The starting design is a nanobody with no settled position on its target: the model cannot place it confidently against DegU, a transcriptional regulatory protein from Streptomyces. Every structure and binding effect described here is computed, not measured.

Target sequence: MKPLTENHPLDFSCLTGREVEVLLLLASGEQNRRLARHLGIAERTIRAHTASIVRKLRLKSRFEAAIVAHLYADDIKDLETTQQRSAA

Starting nanobody: QVQLVESGGGSVQAGGSLRLSCAASGSISSIRLTGWYRQAPGKQRELVAAIRRNGRIYYADFVKGRFTISRDNAKNTVYLQMNSLKPEDTAVYYCKASVLERGDGPVLYDYWGQGTQVTVSS

Predicted starting complex, target first:
Amino acid sequence: MKPLTENHPLDFSCLTGREVEVLLLLASGEQNRRLARHLGIAERTIRAHTASIVRKLRLKSRFEAAIVAHLYADDIKDLETTQQRSAA
Amino acid sequence: QVQLVESGGGSVQAGGSLRLSCAASGSISSIRLTGWYRQAPGKQRELVAAIRRNGRIYYADFVKGRFTISRDNAKNTVYLQMNSLKPEDTAVYYCKASVLERGDGPVLYDYWGQGTQVTVSS
Repeated sequence: MKPLTENHPLDFSCLTGREVEVLLLLASGEQNRRLARHLGIAERTIRAHTASIVRKLRLKSRFEAAIVAHLYADDIKDLETTQQRSAA
Repeated sequence: QVQLVESGGGSVQAGGSLRLSCAASGSISSIRLTGWYRQAPGKQRELVAAIRRNGRIYYADFVKGRFTISRDNAKNTVYLQMNSLKPEDTAVYYCKASVLERGDGPVLYDYWGQGTQVTVSS
């Protein structure tokens, strides 16, 4: 069987600012209720952001998204920093 | 372009040890993460351990302190020391490097080695 890891690039630039925030928080393992409270939004909105992240990054699940957040946190955070510098 | 060559696989008895090596060549300065994955027959490939350029390490829960990932920057080689091996660790082990490309935005591309077989007999 061919390796099941995707041969597609991970492009974090397709994520919105809120999606980046949610993605980084998924690495913490917190439940949606706590994430919603942390971000000041409804739980259903957290679920929508999570679904959008999974779709945009072509991942298989929220669990895989949490692993991606763990593995690439520095690169995801660097995207936020680069965007701030470009705005200046 | 990055090329990865794994070595160090083989057959051992349960409780034994093996050390896997992943030697990288090519455009290695752009590597952000190197990791080990494994795939047993009929199962999906799964992450075992990874090490970031800044030294941050991740281990899958099933490792439970039995495996250690390390890096020798002088040799451009990442190692997986596997101790207390169990029959369920039997799999093909693959090395992966994630490489950053900064065109219109940061994009990470994955490069894979050919795999090395690890077989643990009970």

Residues are numbered sequentially along each chain, not by an antibody scheme. Each step edits the nanobody and is compared with the incumbent, the best design so far.

D110→H replaces an acidic CDR3 residue whose contacts cannot yet be assigned. Is predicted binding enhanced? Yes, and the variant becomes the incumbent. The nanobody now settles, with H110 hydrogen-bonding to the backbone of target H8 and packing against target L10. Histidine probably helps by offering a hydrogen-bond donor and a ring where there was a negative charge.

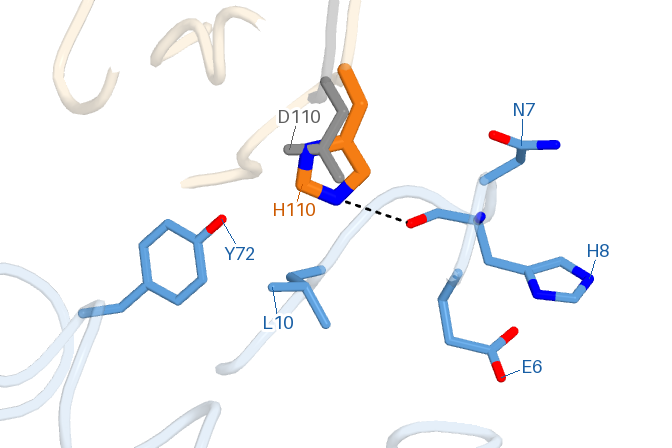
D110→H near target E6, H8 and L10, with the old side chain gray, the new one orange and target residues blue. Each close-up shows one of several predicted models, with close polar atoms joined by dashes; only those that persist from model to model count as bonds in the text.

Y109→T removes a CDR3 ring that rests on target P9. Good or bad for predicted binding? Neither, so the incumbent stays. T109 only grazes P9, while binder R52 and P106 pick up contacts elsewhere. The ring appears dispensable.

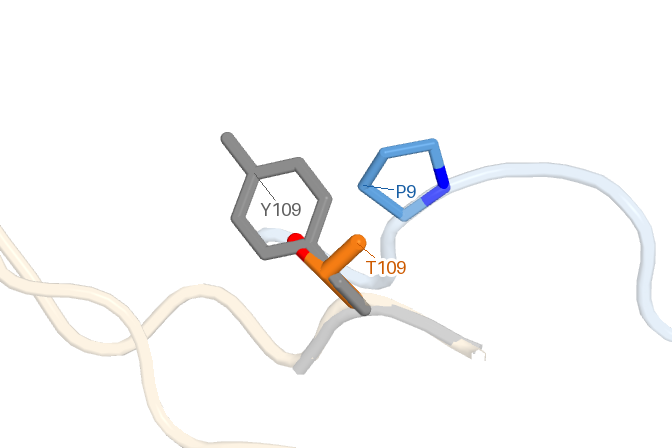
Y109→T beside target P9.

R52→K/Y109→K alters that same tyrosine and a CDR2 arginine, which hydrogen-bonds to the backbone of target L71 and forms a salt bridge with target D74. Do variant and incumbent bind about equally in the model? No, the variant binds worse and cannot be placed reliably. Lysine keeps the charge but lacks arginine's spread of hydrogen-bond donors, a possible cause, though neither edit is tested alone.

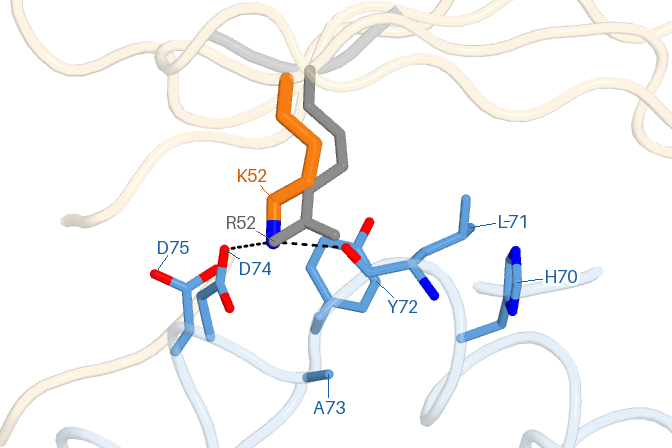
R52→K near target H70, L71 and D74.

S98→W enlarges a CDR3 serine that hydrogen-bonds to target Y72 and lies against it. Is predicted binding diminished? Yes, greatly, and no dependable pose remains. Tryptophan removes the hydroxyl and probably crowds a space suited to a small residue.

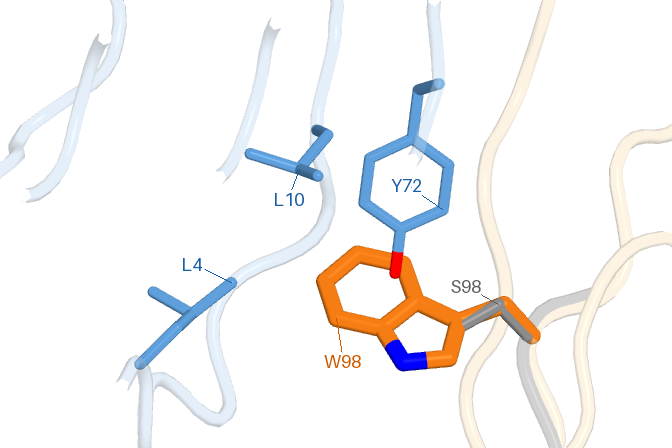
S98→W laid onto the earlier pose, near target L4, L10 and Y72.

L108→I reshapes a CDR3 residue that pairs backbones with target L10 and touches target Y72 and D75. Is computed binding enhanced? No, it is essentially unaltered, and leucine stays. I108 keeps the backbone hydrogen bond and packs against L10 and Y72, suggesting that a similar hydrophobic side chain serves equally well.

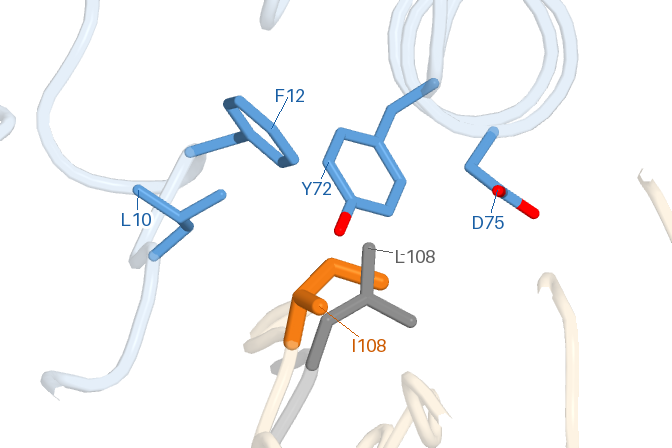
L108→I among target L10, F12, Y72 and D75.

Y109→Q puts a flexible polar side chain in place of the ring on target P9. Good or bad for modelled binding? Neither, and the incumbent stands. Q109 still lies against P9, so this contact does not seem to need an aromatic residue.

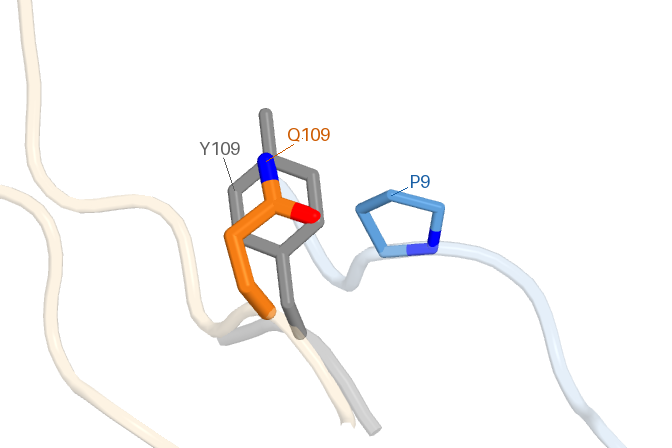
Y109→Q beside target P9.

R32→N changes a CDR1 arginine that forms a salt bridge with target D75. True or false: variant and incumbent are predicted to bind about equally? True, so the edit is not kept. N32 hydrogen-bonds to D75 and packs against it. Binder P106 gains contacts with target F12 and S13, while binder H110 leaves target L10. A neutral polar partner for D75 apparently suffices.

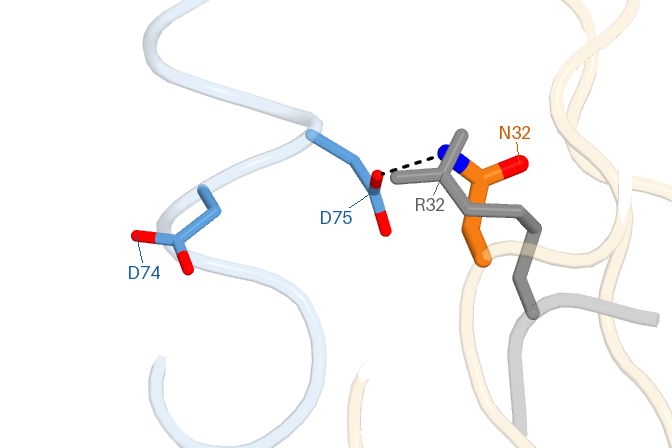
R32→N near target D74 and D75.

R32→A/S98→V replaces both the salt-bridge partner of target D75 and the serine bonded to target Y72. Is predicted binding diminished? Yes, severely, and the placement becomes uncertain. Neither new side chain can hydrogen-bond, which plausibly explains the loss, but the blame cannot be divided between them.

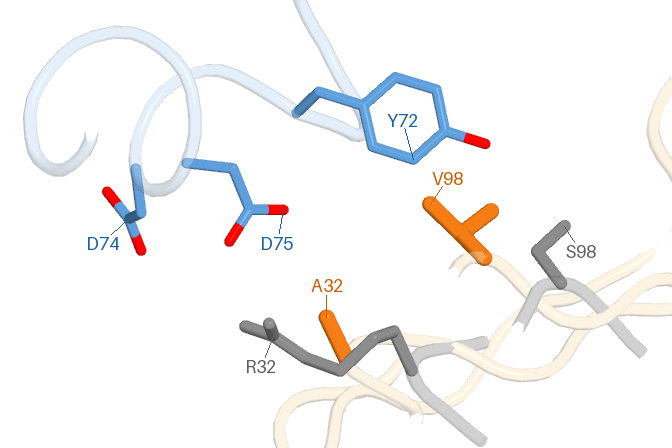
R32→A/S98→V near target Y72, D74 and D75.

R52→F puts an aromatic ring where arginine engages target D74 and the backbone of target L71. Is modelled binding enhanced? No, it is greatly diminished, with no reliable pose. Phenylalanine can make neither polar interaction, which suggests that this site needs more than bulk.

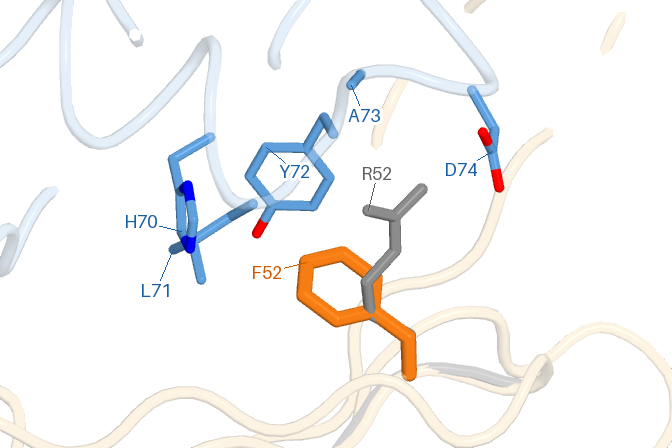
R52→F laid onto the earlier pose, near target H70, L71 and D74.

L33→D/Y58→I changes a CDR1 leucine lying on target L71 and Y72, and a CDR2 tyrosine lying on target H70 and L71. Good or bad for predicted binding? Very bad, and the model no longer settles on a position. A charge against this hydrophobic patch is probably costly, and losing the ring may also matter; the pair leaves that open.

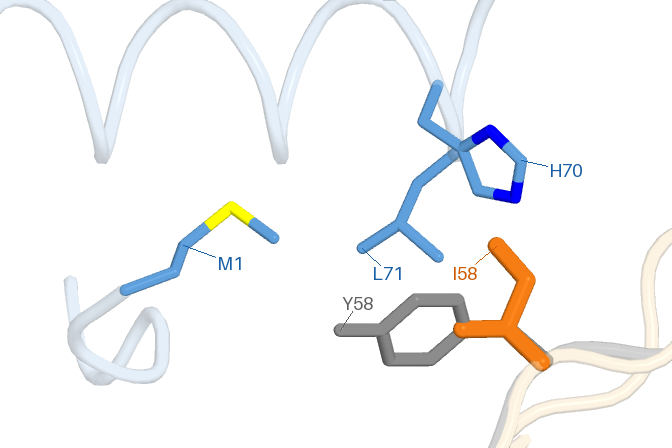
Y58→I laid onto the earlier pose, near target M1, H70 and L71.

K96→W replaces a lysine at the base of CDR3 that hydrogen-bonds to target Y72. Do variant and incumbent bind about equally in the model? No, the variant binds worse, and its pose is uncertain. A rigid ring system probably cannot reproduce the reach of lysine's amino group.

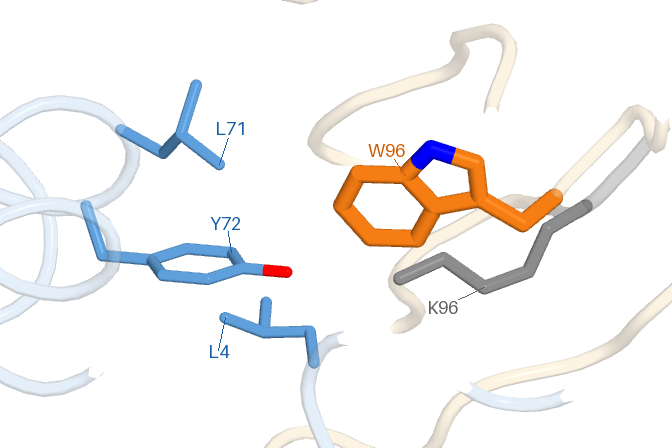
K96→W near target L4, L71 and Y72.

R32→W swaps the arginine paired with target D75 for a large aromatic residue. Is computed binding diminished? Yes, sharply, leaving no trustworthy pose. Since asparagine is tolerated, lost charge alone is an unlikely cause; tryptophan probably fits poorly against the aspartate.

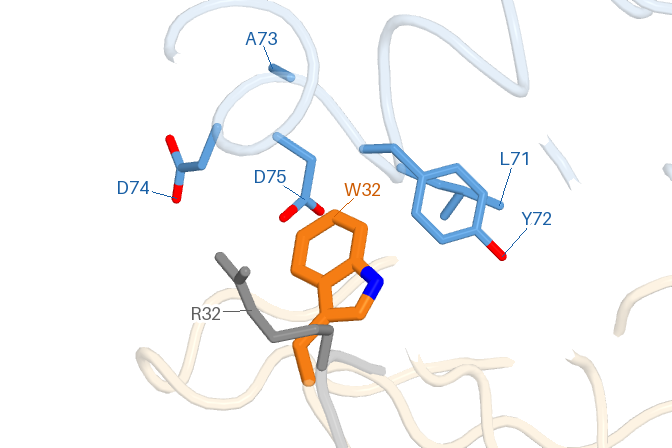
R32→W laid onto the earlier pose, near target Y72, D74 and D75.

L100→A trims a CDR3 leucine that has no consistent contact with the target. Is predicted binding enhanced? Yes, and the new incumbent carries it along with D110→H. A100 makes no lasting contact either, but binder P106 now pairs backbones with target F12 and touches target S13 and L79. The loop may sit more comfortably, though the contacts do not show why.

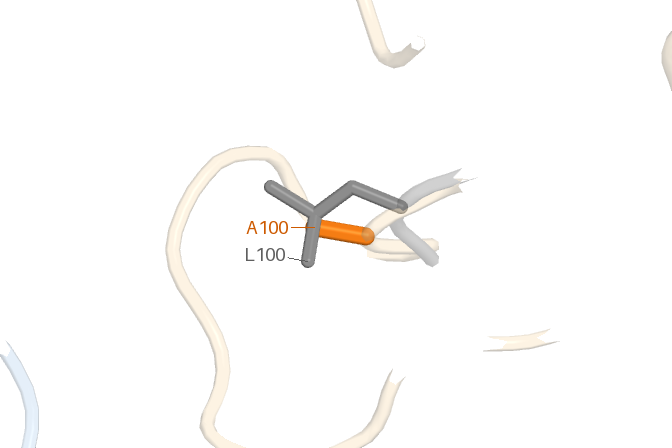
L100→A, with no target residue close enough to be drawn.

R32→T/P106→L changes the arginine paired with target D75 and that CDR3 proline at target F12, S13 and L79. Good or bad for predicted binding? Very good, and both edits join the incumbent. T32 hydrogen-bonds to D75 and packs against it. L106 keeps the backbone bond to F12, adds one to S13, and nestles against target F12, D75, I76 and L79. Binder R102 gains a salt bridge to D75, while binder Y37 and K96 engage target E6. Leucine plausibly fills a hydrophobic hollow better than proline, but neither edit can be credited alone.

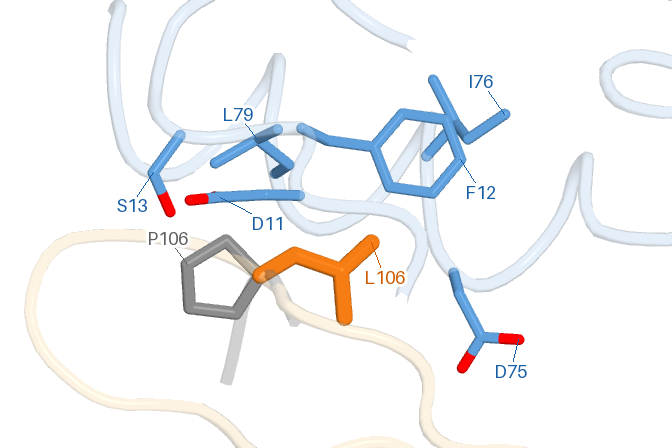
P106→L among target F12, S13, D75, I76 and L79.

L33→Y/L108→T replaces two leucines, the first lying on target L71 and Y72, the second backbone-paired with target L10 and packed against target L10, F12 and Y72. True or false: variant and incumbent are expected to bind about equally? False; the variant binds far worse and loses its defined pose. Tyrosine may be too large, threonine too small and polar, or both.

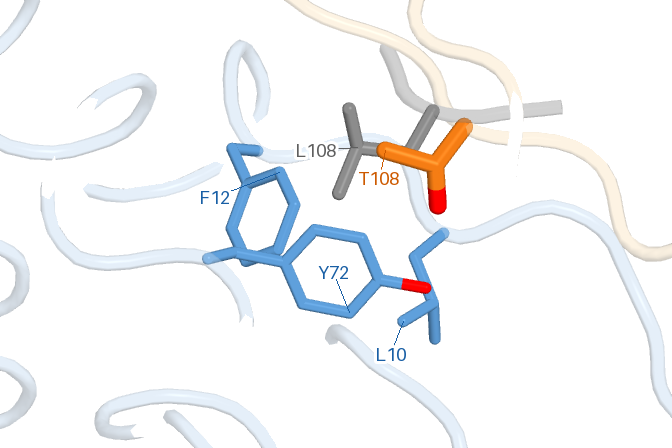
L108→T near target L10, F12 and Y72.

T32→I changes the threonine that hydrogen-bonds to target D75 and rests against it. Is modelled binding diminished? Yes, so threonine stays. I32 touches target Y72 instead of D75. Both side chains branch near the backbone, so the missing hydroxyl is the likely cause.

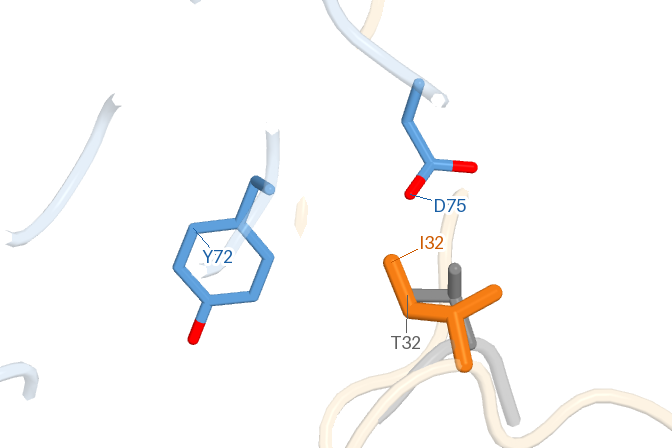
T32→I near target Y72 and D75.

S29→D/V107→M alters a CDR1 serine with no regular target contact and a CDR3 valine touching target D11. Is predicted binding enhanced? No, it is essentially unaltered, and neither edit is kept. Binder D29 stays clear of the target and M107 still touches D11. Binder Y58 gains contact with target I67, while binder H110 loses its packing against target E6. Both edited positions appear tolerant.

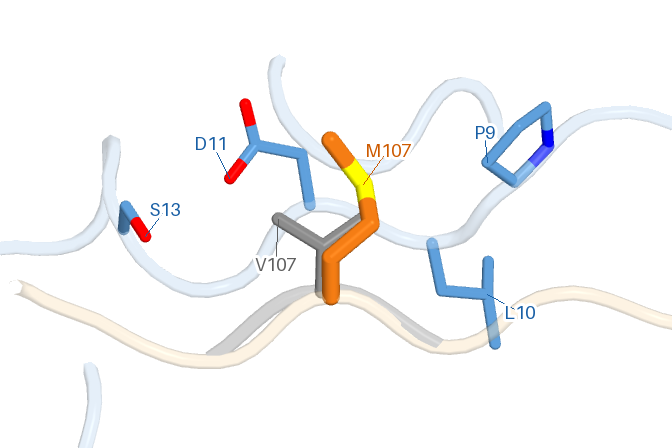
V107→M near target P9, D11 and S13.

The best design overall carries R32→T/L100→A/P106→L/D110→H. It is predicted to bind far better than the start, although the model is only moderately confident of its interface.

Final nanobody: QVQLVESGGGSVQAGGSLRLSCAASGSISSITLTGWYRQAPGKQRELVAAIRRNGRIYYADFVKGRFTISRDNAKNTVYLQMNSLKPEDTAVYYCKASVAERGDGLVLYHYWGQGTQVTVSS

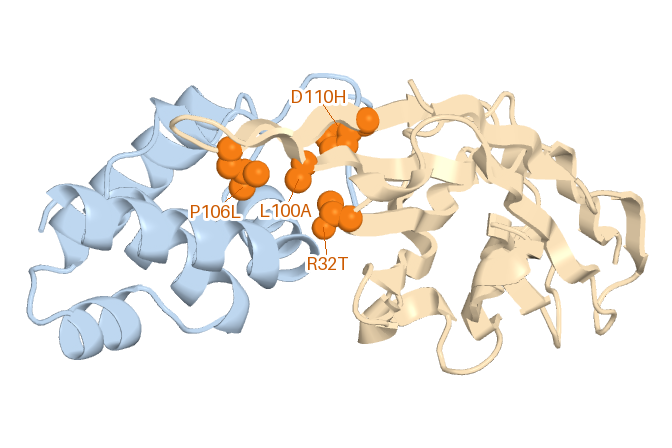
The final complex, with the target pale blue, the nanobody pale orange and side chains that differ from the start as orange spheres.

The predictions favor a binder that grips two parts of DegU: the stretch from E6 to S13 and the helical surface from H70 to L79. Along the first, CDR3 pairs backbones with the target through binder positions 106 and 108, whose hydrophobic side chains also reach the helical surface. Leucine suits 106, and leucine or isoleucine suits 108. Histidine is preferred to aspartate at binder 110, and alanine to leucine at 100, while 29, 107 and 109 appear to leave room for variation.

On the helical surface, target L71 and Y72 are covered by binder L33 and Y58, and Y72 takes hydrogen bonds from binder K96 and the small S98. The target's acidic residues favor polar partners: binder R52 for D74, binder R102 for D75 and D78, and threonine, asparagine or arginine at binder 32 for D75. The predictions argue against bulky aromatics at binder 32, 52, 96 and 98, and against a purely hydrophobic residue at 32. On the weaker evidence of paired edits, they also discourage charged or polar replacements for the leucines at binder 33 and 108.